Designing a nanobody against ribosomal protein S20

A glutamine projects from a helix of 30S ribosomal protein S20 from Bacillaceae, and the starting nanobody gathers side chains from its CDR1, CDR2 and framework around it. The structures and the effect of every mutation described here come from computation, with nothing measured.

Target sequence: MANTPQAVKRIKINGDKRKRNQAIRTDMRSAIRQVQTAVKAKNAEEAQEKLGTAISKIDKAVQRNILQKNNGDRKKSKLMQEVNSVK

Starting nanobody: QVQLVESGGGLVQAGASLRLSCAASGSIDSSSIYEMGWYRQAPGKQRELVAAIIPQEGYTNYADSVKGRFTISRDRAKNMVYLQMNSLKPEDTAVYYCNFILYIGGEKHKSWGQGTQVTVSS

A model of the two together, with the target as the first chain:
Amino acid sequence: MANTPQAVKRIKINGDKRKRNQAIRTDMRSAIRQVQTAVKAKNAEEAQEKLGTAISKIDKAVQRNILQKNNGDRKKSKLMQEVNSVK
Amino acid sequence: QVQLVESGGGLVQAGASLRLSCAASGSIDSSSIYEMGWYRQAPGKQRELVAAIIPQEGYTNYADSVKGRFTISRDRAKNMVYLQMNSLKPEDTAVYYCNFILYIGGEKHKSWGQGTQVTVSS
Repeated sequence: MANTPQAVKRIKINGDKRKRNQAIRTDMRSAIRQVQTAVKAKNAEEAQEKLGTAISKIDKAVQRNILQKNNGDRKKSKLMQEVNSVK
Repeated sequence: QVQLVESGGGLVQAGASLRLSCAASGSIDSSSIYEMGWYRQAPGKQRELVAAIIPQEGYTNYADSVKGRFTISRDRAKNMVYLQMNSLKPEDTAVYYCNFILYIGGEKHKSWGQGTQVTVSS
């Protein structure tokens, strides 16, 4: 199999896509952890603010097909319940 | 940045109703707004969450002390958020602040209003 210029370009494009997807996944997981940390600290204001950020990151992951919509919806629902529990 | 203006505060008797409004200045895309909320701060106390709404999720959250009495809502066309406050109690006396969280171009923009005073006398 010869490595044509088109084949080499496709390998690089796929590698760059994987790196971007991993960054999106990492951002999402970090935002989720920040909500959970604020909930454990019983900081209702911070938890509410961090919830909005986490929802944005989950939605981005779903839009990029990194996460299925149903999985995204389940993650958001769990976070919203956790934030509502901080009173 | 986005500027927010609260209105509708005042001095009322216990049991009365007030409706707070918060308007965002400028032309913003309503789809960029991820969260809107009302917070309050009484003298000598920490600011506390009163109510929040994440419109695209059909999500609301209320402090236990206001559940059943206060309702948060929004007007998407006007980029406004409202707080309907019924059955007001002296304990609701505070400065009320609105808060918007927007995502524009992947960047978070958080804005607070200057506050509106609500005073409830017995």

That glutamine is the target's Gln48. Numbering is sequential along each chain and follows no antibody scheme. Every mutation is in the binder, and each candidate is built on and compared with the current lead, initially the starting nanobody.

1. Serine in place of Glu57 in CDR2 would impair recognition of the target: true? True, predicted recognition is greatly impaired. The glutamate lies against the target's Ile55, Lys76 and Met80 and forms a salt bridge with Lys76, despite the like charge of target Asp59 nearby. Serine has neither the reach nor the charge, which may explain why no reliable complex emerges. The mutation is dropped.

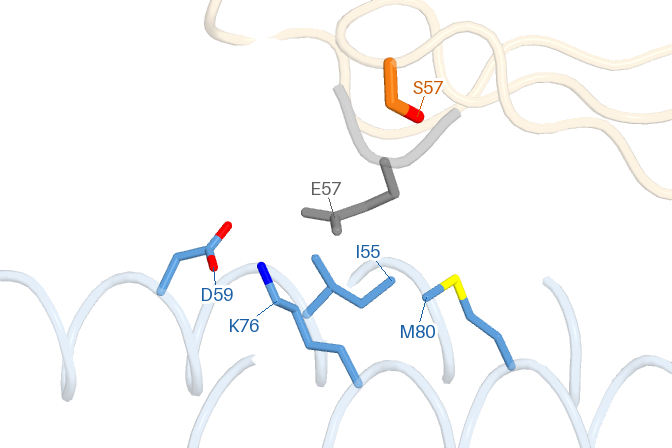
Serine in place of Glu57, overlaid on the earlier pose by target Ile55, Asp59, Lys76 and Met80, with the old side chain gray, the new one orange and target residues blue. In every panel, a dashed line is a polar contact in that particular model; only those that persist from model to model count as bonds in the text.

2. How does predicted affinity change with serine in place of Tyr59 in CDR2? It falls sharply. The tyrosine rests on the target's Gln48, Leu51, Met80 and Asn84 and hydrogen bonds to Gln48 and Asn84. The candidate cannot be placed with confidence, plausibly because serine leaves this partly hydrophobic patch uncovered. Tyrosine stays.

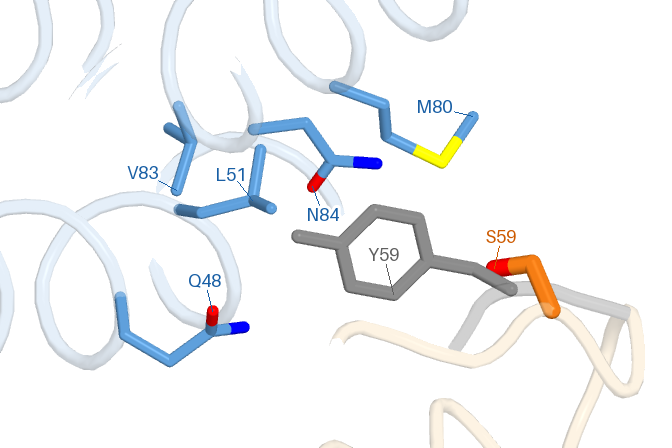
Serine in place of Tyr59, overlaid on the earlier pose by target Gln48, Leu51, Met80, Val83 and Asn84.

3. What happens to binding with tyrosine in place of Glu35 in CDR1 and serine in place of Asn61 in CDR2? It is predicted to weaken. Tyr35 lies on target Glu49, giving up the glutamate's hydrogen bond to Gln48. Ser61 still bonds to Gln48 but lacks the asparagine's contacts with target Asn84 and Lys87. The pose shifts, and the binder's Leu49 and Ala52 leave Gln48 while Tyr59 loses its bond there. Disturbing this cluster may be the cost, though neither mutation can be blamed alone. Both are dropped.

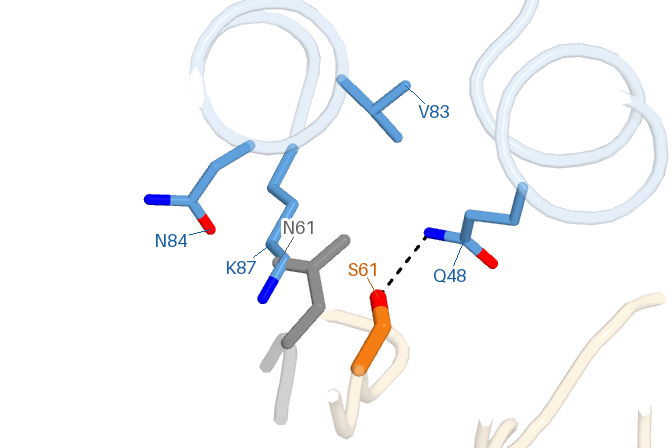
Serine in place of Asn61, with target Gln48, Val83, Asn84 and Lys87.

4. Would aspartate in place of Asn61, together with arginine in place of Tyr103 in CDR3, impair recognition? Yes, severely, in the prediction. Asn61 hydrogen bonds to the target's Gln48 and Lys87, while Tyr103 bonds to Thr53 and covers Thr53 and Ser56. The mutations turn both neutral side chains into charged ones and remove an aromatic ring. No dependable pose results, their effects cannot be separated, and neither is kept.

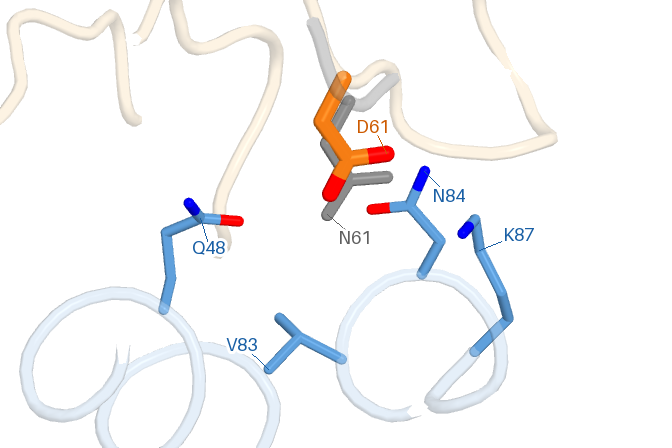
Aspartate in place of Asn61, overlaid on the earlier pose by target Gln48, Val83, Asn84 and Lys87.

5. What change in predicted affinity follows from alanine in place of Lys108 in CDR3? It drops steeply. The lysine lies along target Glu49 and forms a salt bridge with it, while also sitting near the positive target Lys50. Alanine can do neither, but without a trustworthy pose it is unclear whether those contacts explain the drop. The current lead stands.

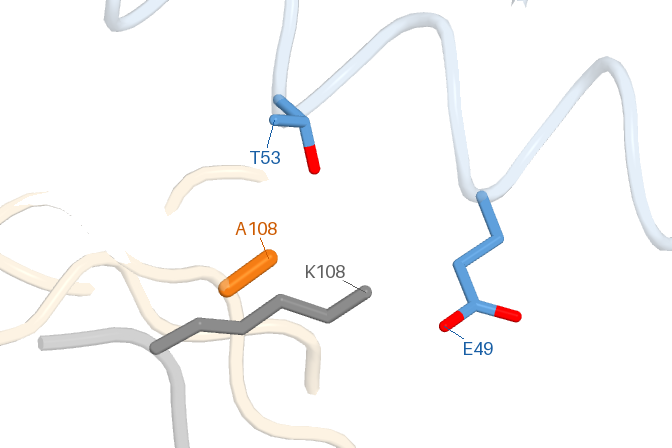
Alanine in place of Lys108, overlaid on the earlier pose by target Glu49 and Thr53.

6. What happens if we go with serine in place of Glu35? Very little; predicted binding is roughly unchanged. Serine only grazes target Gln48, where glutamate made a hydrogen bond, and the binder's Leu49 also loses touch with Gln48. The glutamate's bond therefore seems to contribute little overall. The mutation is not adopted.

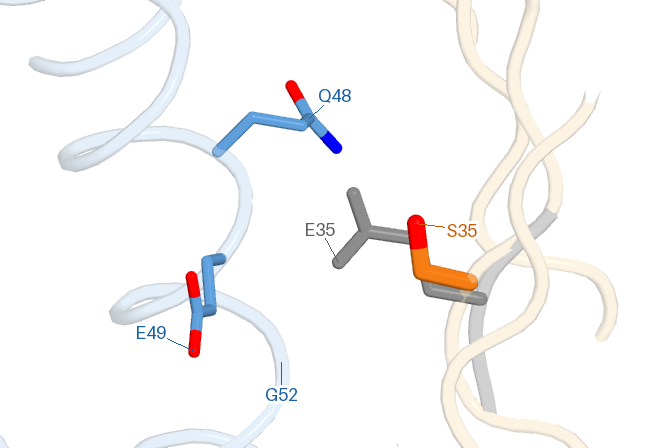
Serine in place of Glu35, with target Gln48, Glu49 and Gly52.

7. Asparagine in place of Glu35, with phenylalanine in place of Tyr59, would impair recognition: true? Not true; predicted recognition improves greatly. Asn35 hydrogen bonds to the backbone of target Gln48. Phe59 gives up the tyrosine's hydrogen bonds but keeps its packing and adds target Val83, while the binder's Leu49 and Asn61 lose contact with Gln48 and Asn84, respectively. A nonpolar ring may suit the Leu51, Met80 and Val83 patch, and a neutral amide may sit more comfortably than a carboxylate near target Glu49. The credit cannot be divided, and both mutations enter the current lead.

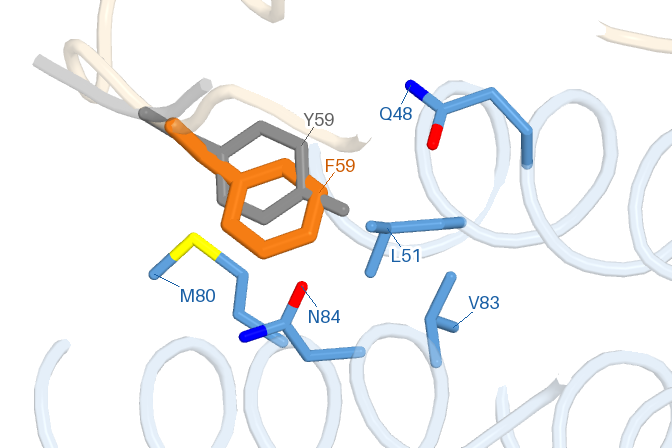
Phenylalanine in place of Tyr59, with target Gln48, Leu51, Met80, Val83 and Asn84.

8. How does predicted affinity respond to serine in place of Lys108? It holds steady. Serine makes no lasting contact, so the salt bridge to target Glu49 disappears along with the proximity to like-charged Lys50. The bridge seems dispensable in this lead. The contacts do not explain why alanine fared so differently in the starting nanobody. Lysine stays.

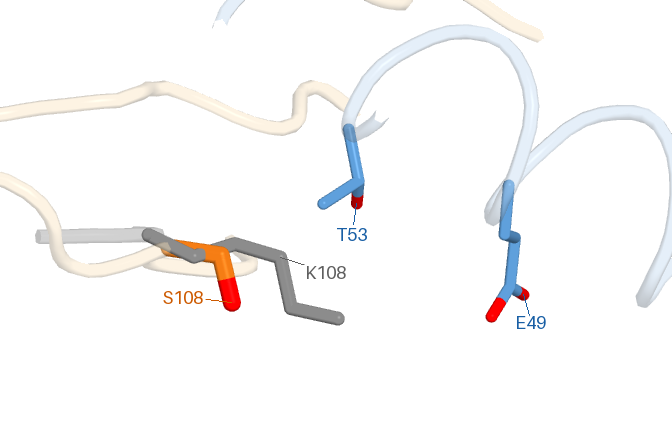
Serine in place of Lys108, with target Glu49 and Thr53.

9. What becomes of binding with leucine in place of both Ala52 and Phe59 in CDR2? It is predicted to get much weaker. The small alanine fits against target Gln48, and the ring spans Gln48, Leu51, Met80, Val83 and Asn84. No convincing pose is found. Leucine might crowd the first position, cover too little at the second, or both. Neither mutation is kept.

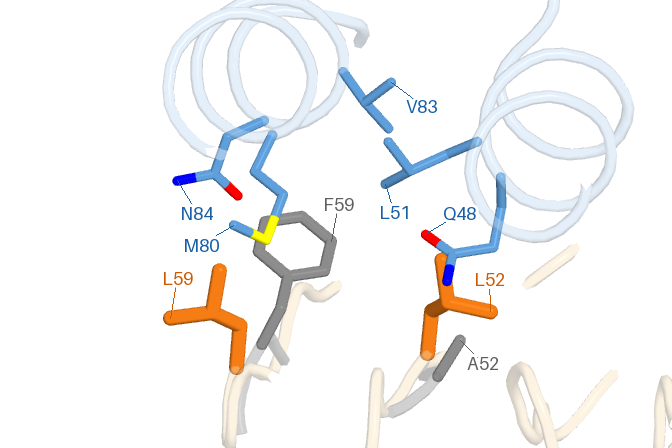
Leucine in place of Ala52 and Phe59, overlaid on the earlier pose by target Gln48, Leu51, Met80, Val83 and Asn84.

10. Would tryptophan in place of Asn61, with phenylalanine in place of Tyr103, impair recognition? No, predicted recognition stays steady. Trp61 trades the asparagine's contact with target Gln48 for packing on Ala44 and a hydrogen bond to the Val86 backbone, and the binder's Leu49 returns to Gln48. Phe103 still covers target Thr53 and Ser56 without the hydrogen bond to Thr53. The hydroxyl appears optional, unless the two mutations offset each other. The current lead is unchanged.

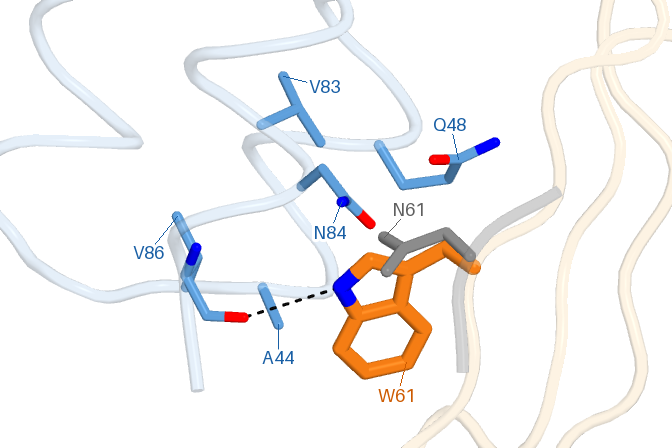
Tryptophan in place of Asn61, with target Ala44, Gln48, Val83, Asn84 and Val86.

11. What is the change in predicted affinity with aspartate in place of Glu57 and tryptophan in place of Tyr103? It falls a long way. The shorter Asp57 keeps the salt bridge to target Lys76 but no longer packs against Ile55, Lys76 or Met80. Trp103 leaves target Thr53 and Ser56 and merely brushes Lys57. Lost packing at either position could be responsible, and keeping the charge pair does not rescue the candidate. Both mutations are dropped.

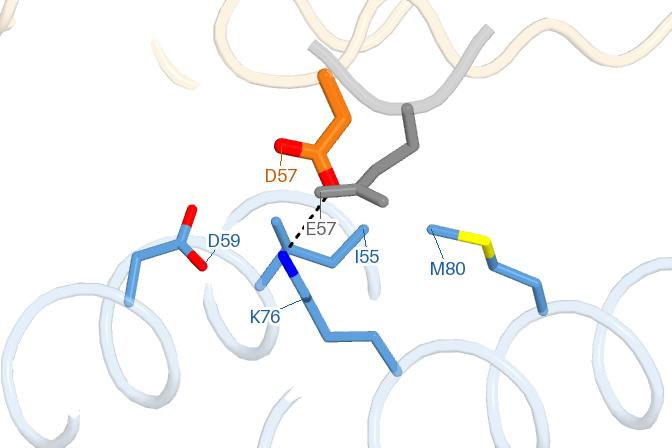
Aspartate in place of Glu57, with target Ile55, Asp59, Lys76 and Met80.

12. What happens to binding with arginine in place of Ile33 in CDR1? It improves in the prediction. Isoleucine has no stable contact, whereas arginine lies across target Ser56 and Asp59 and forms a salt bridge with Asp59, a likely source of the gain. Elsewhere, binder Tyr103 gains a hydrogen bond to the target's Glu49 backbone and contact with Gly52, and binder Lys108 settles onto Glu49. The binder's Tyr34 and Ile54 release target Ser56 and Ile55, respectively. This candidate becomes the current lead.

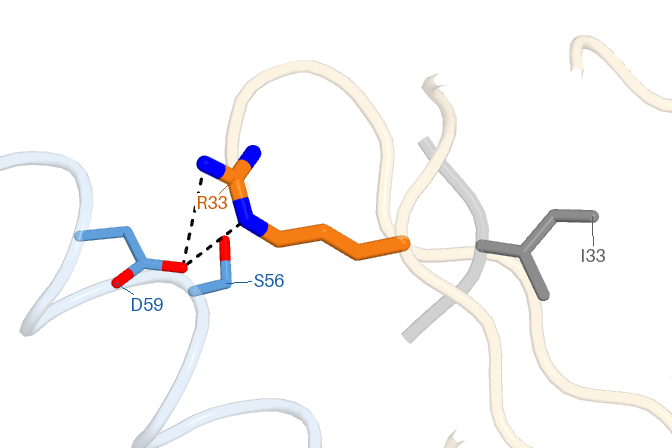
Arginine in place of Ile33, with target Ser56 and Asp59.

13. Valine in place of Ile101 in CDR3 would impair recognition: true? True, and the predicted loss is large. Valine, one carbon smaller, still rests on target Glu49. Farther away, however, the salt bridges from binder Arg47 to target Glu45 and from binder Glu57 to target Lys76 disappear, although the binder's Arg33 and Tyr39 gain contacts. Isoleucine may help seat the whole binder, but the local contact does not explain so large an effect. Ile101 stays.

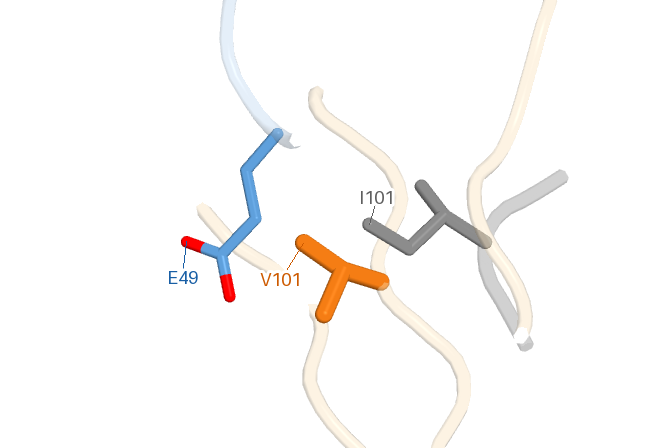
Valine in place of Ile101, with target Glu49.

14. Where does predicted affinity go with lysine in place of Gln56 in CDR2 and proline in place of Lys108? It stays about level. The glutamine has no steady contact, and Lys56 only skims target Asp59. Pro108 touches target Glu49 without a salt bridge, while the backbones of binder Gly105 and Gly106 gain hydrogen bonds to target Lys57 and Thr53, and binder Asn61 regains Asn84. Gains and losses may cancel. Neither mutation is adopted.

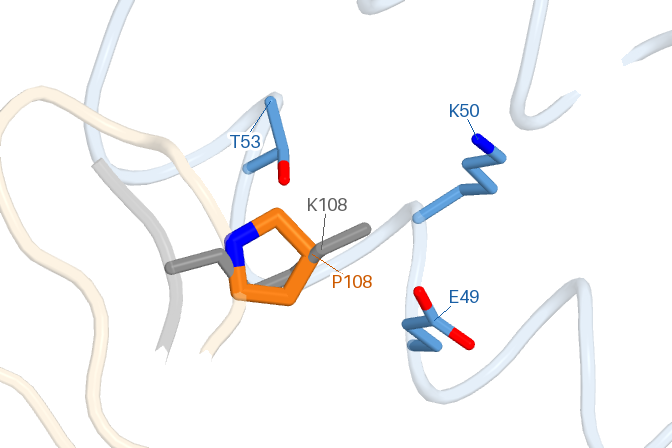
Proline in place of Lys108, with target Glu49, Lys50 and Thr53.

15. What happens if we go with proline in place of Lys108 alone? Predicted binding is roughly unchanged. Proline again rests on target Glu49, and the binder's Gly105 and Gly106 backbones bond to target Lys57, Thr53 and, this time, Ser56. Proline thus appears to reshape the loop, exchanging a salt bridge for backbone bonds of similar worth. The current lead stands.

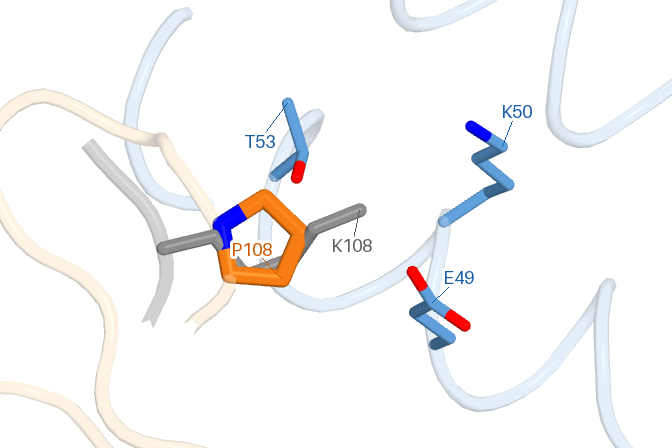
Proline in place of Lys108, with target Glu49, Lys50 and Thr53.

16. Would lysine in place of Arg33 impair recognition? No, predicted recognition holds. Lysine keeps the salt bridge to target Asp59 without the arginine's packing on Ser56 and Asp59. This suggests that a positive charge able to reach Asp59 is what counts here. Arginine is retained.

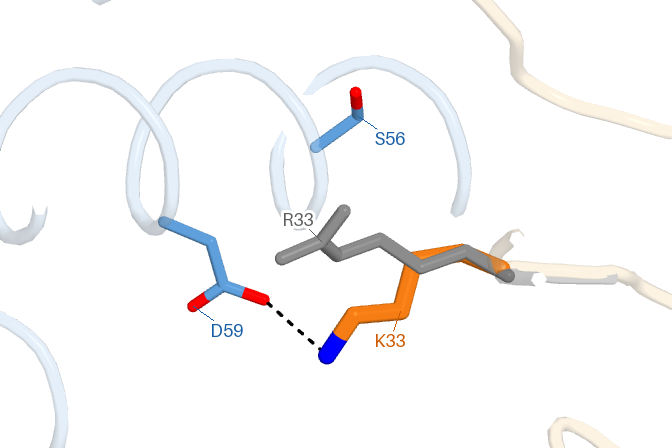
Lysine in place of Arg33, with target Ser56 and Asp59.

17. How is predicted affinity affected by serine in place of Asp29 in CDR1 and proline in place of Lys108? It holds steady. Neither residue at position 29 engages the target consistently. Pro108 again gives up the salt bridge to target Glu49 as the neighboring glycines bond to target Lys57 and Thr53. The result resembles proline alone, so serine seems to add nothing, and neither is kept.

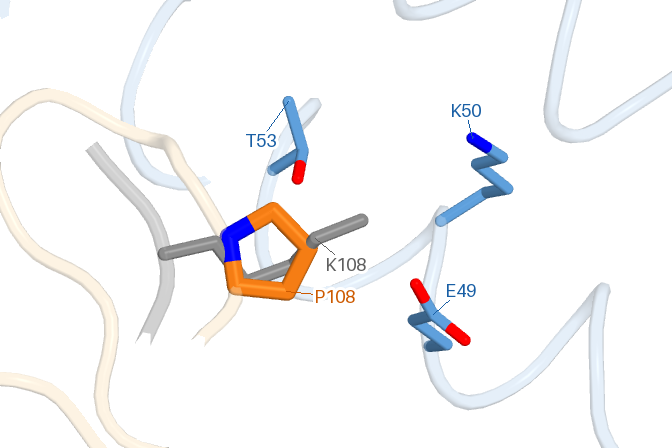
Proline in place of Lys108, with target Glu49, Lys50 and Thr53.

18. What happens to binding with asparagine in place of Tyr103? It is predicted to weaken greatly. Asparagine hydrogen bonds to target Thr53 but loses the tyrosine's packing on Gly52 and Thr53 and its bond to the Glu49 backbone. Binder Glu57 also stops packing on target Lys76, and binder Asn61 loses its bond to Gln48. A polar contact apparently cannot replace a ring lying on this helix. Tyrosine stays.

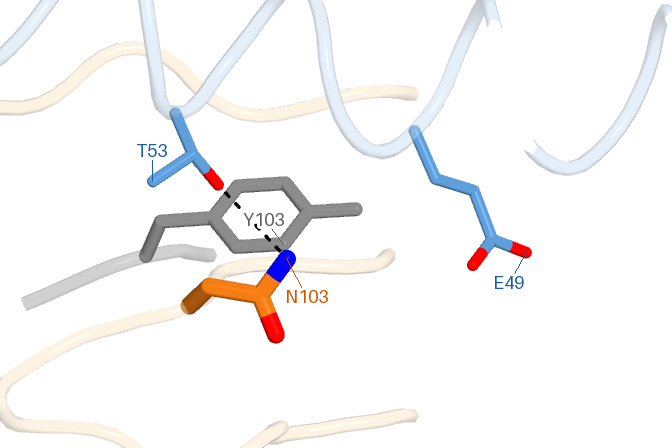
Asparagine in place of Tyr103, with the old binder overlaid on the new pose by target Glu49 and Thr53.

The best design overall is candidate 12, carrying arginine in place of Ile33, asparagine in place of Glu35 and phenylalanine in place of Tyr59. Its interface is modelled with confidence, and its predicted binding is far better than the starting nanobody's.

Final nanobody: QVQLVESGGGLVQAGASLRLSCAASGSIDSSSRYNMGWYRQAPGKQRELVAAIIPQEGFTNYADSVKGRFTISRDRAKNMVYLQMNSLKPEDTAVYYCNFILYIGGEKHKSWGQGTQVTVSS

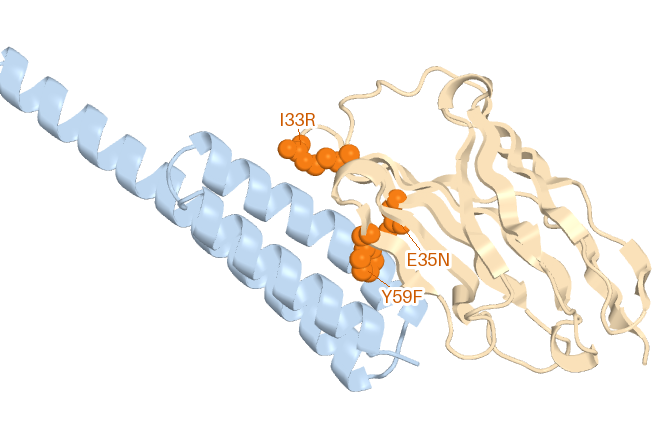
The final complex, with the target pale blue, the binder pale orange and side chains that differ from the start as orange spheres.

Against this target, the predictions favor an aromatic ring at binder position 59, covering the target's Leu51, Met80, Val83 and Asn84. Phenylalanine does best there, in partnership with asparagine at 35 beside target Gln48. They also favor tyrosine, or possibly phenylalanine, at 103 over target Thr53, and isoleucine at 101 against target Glu49. Charges are best placed as arginine or lysine at 33, facing target Asp59, and glutamate at 57, long enough to pair with target Lys76 while lying on Ile55 and Met80.

The predictions argue against shrinking the side chains at binder positions 57, 59, 101 and 103. Leucine at 52, tyrosine at 35, and arginine or tryptophan at 103 also call for caution, though each appears only alongside another mutation. Position 108 is more forgiving, accepting serine or proline in the later leads without gain, although alanine there is strongly disfavored in the starting nanobody.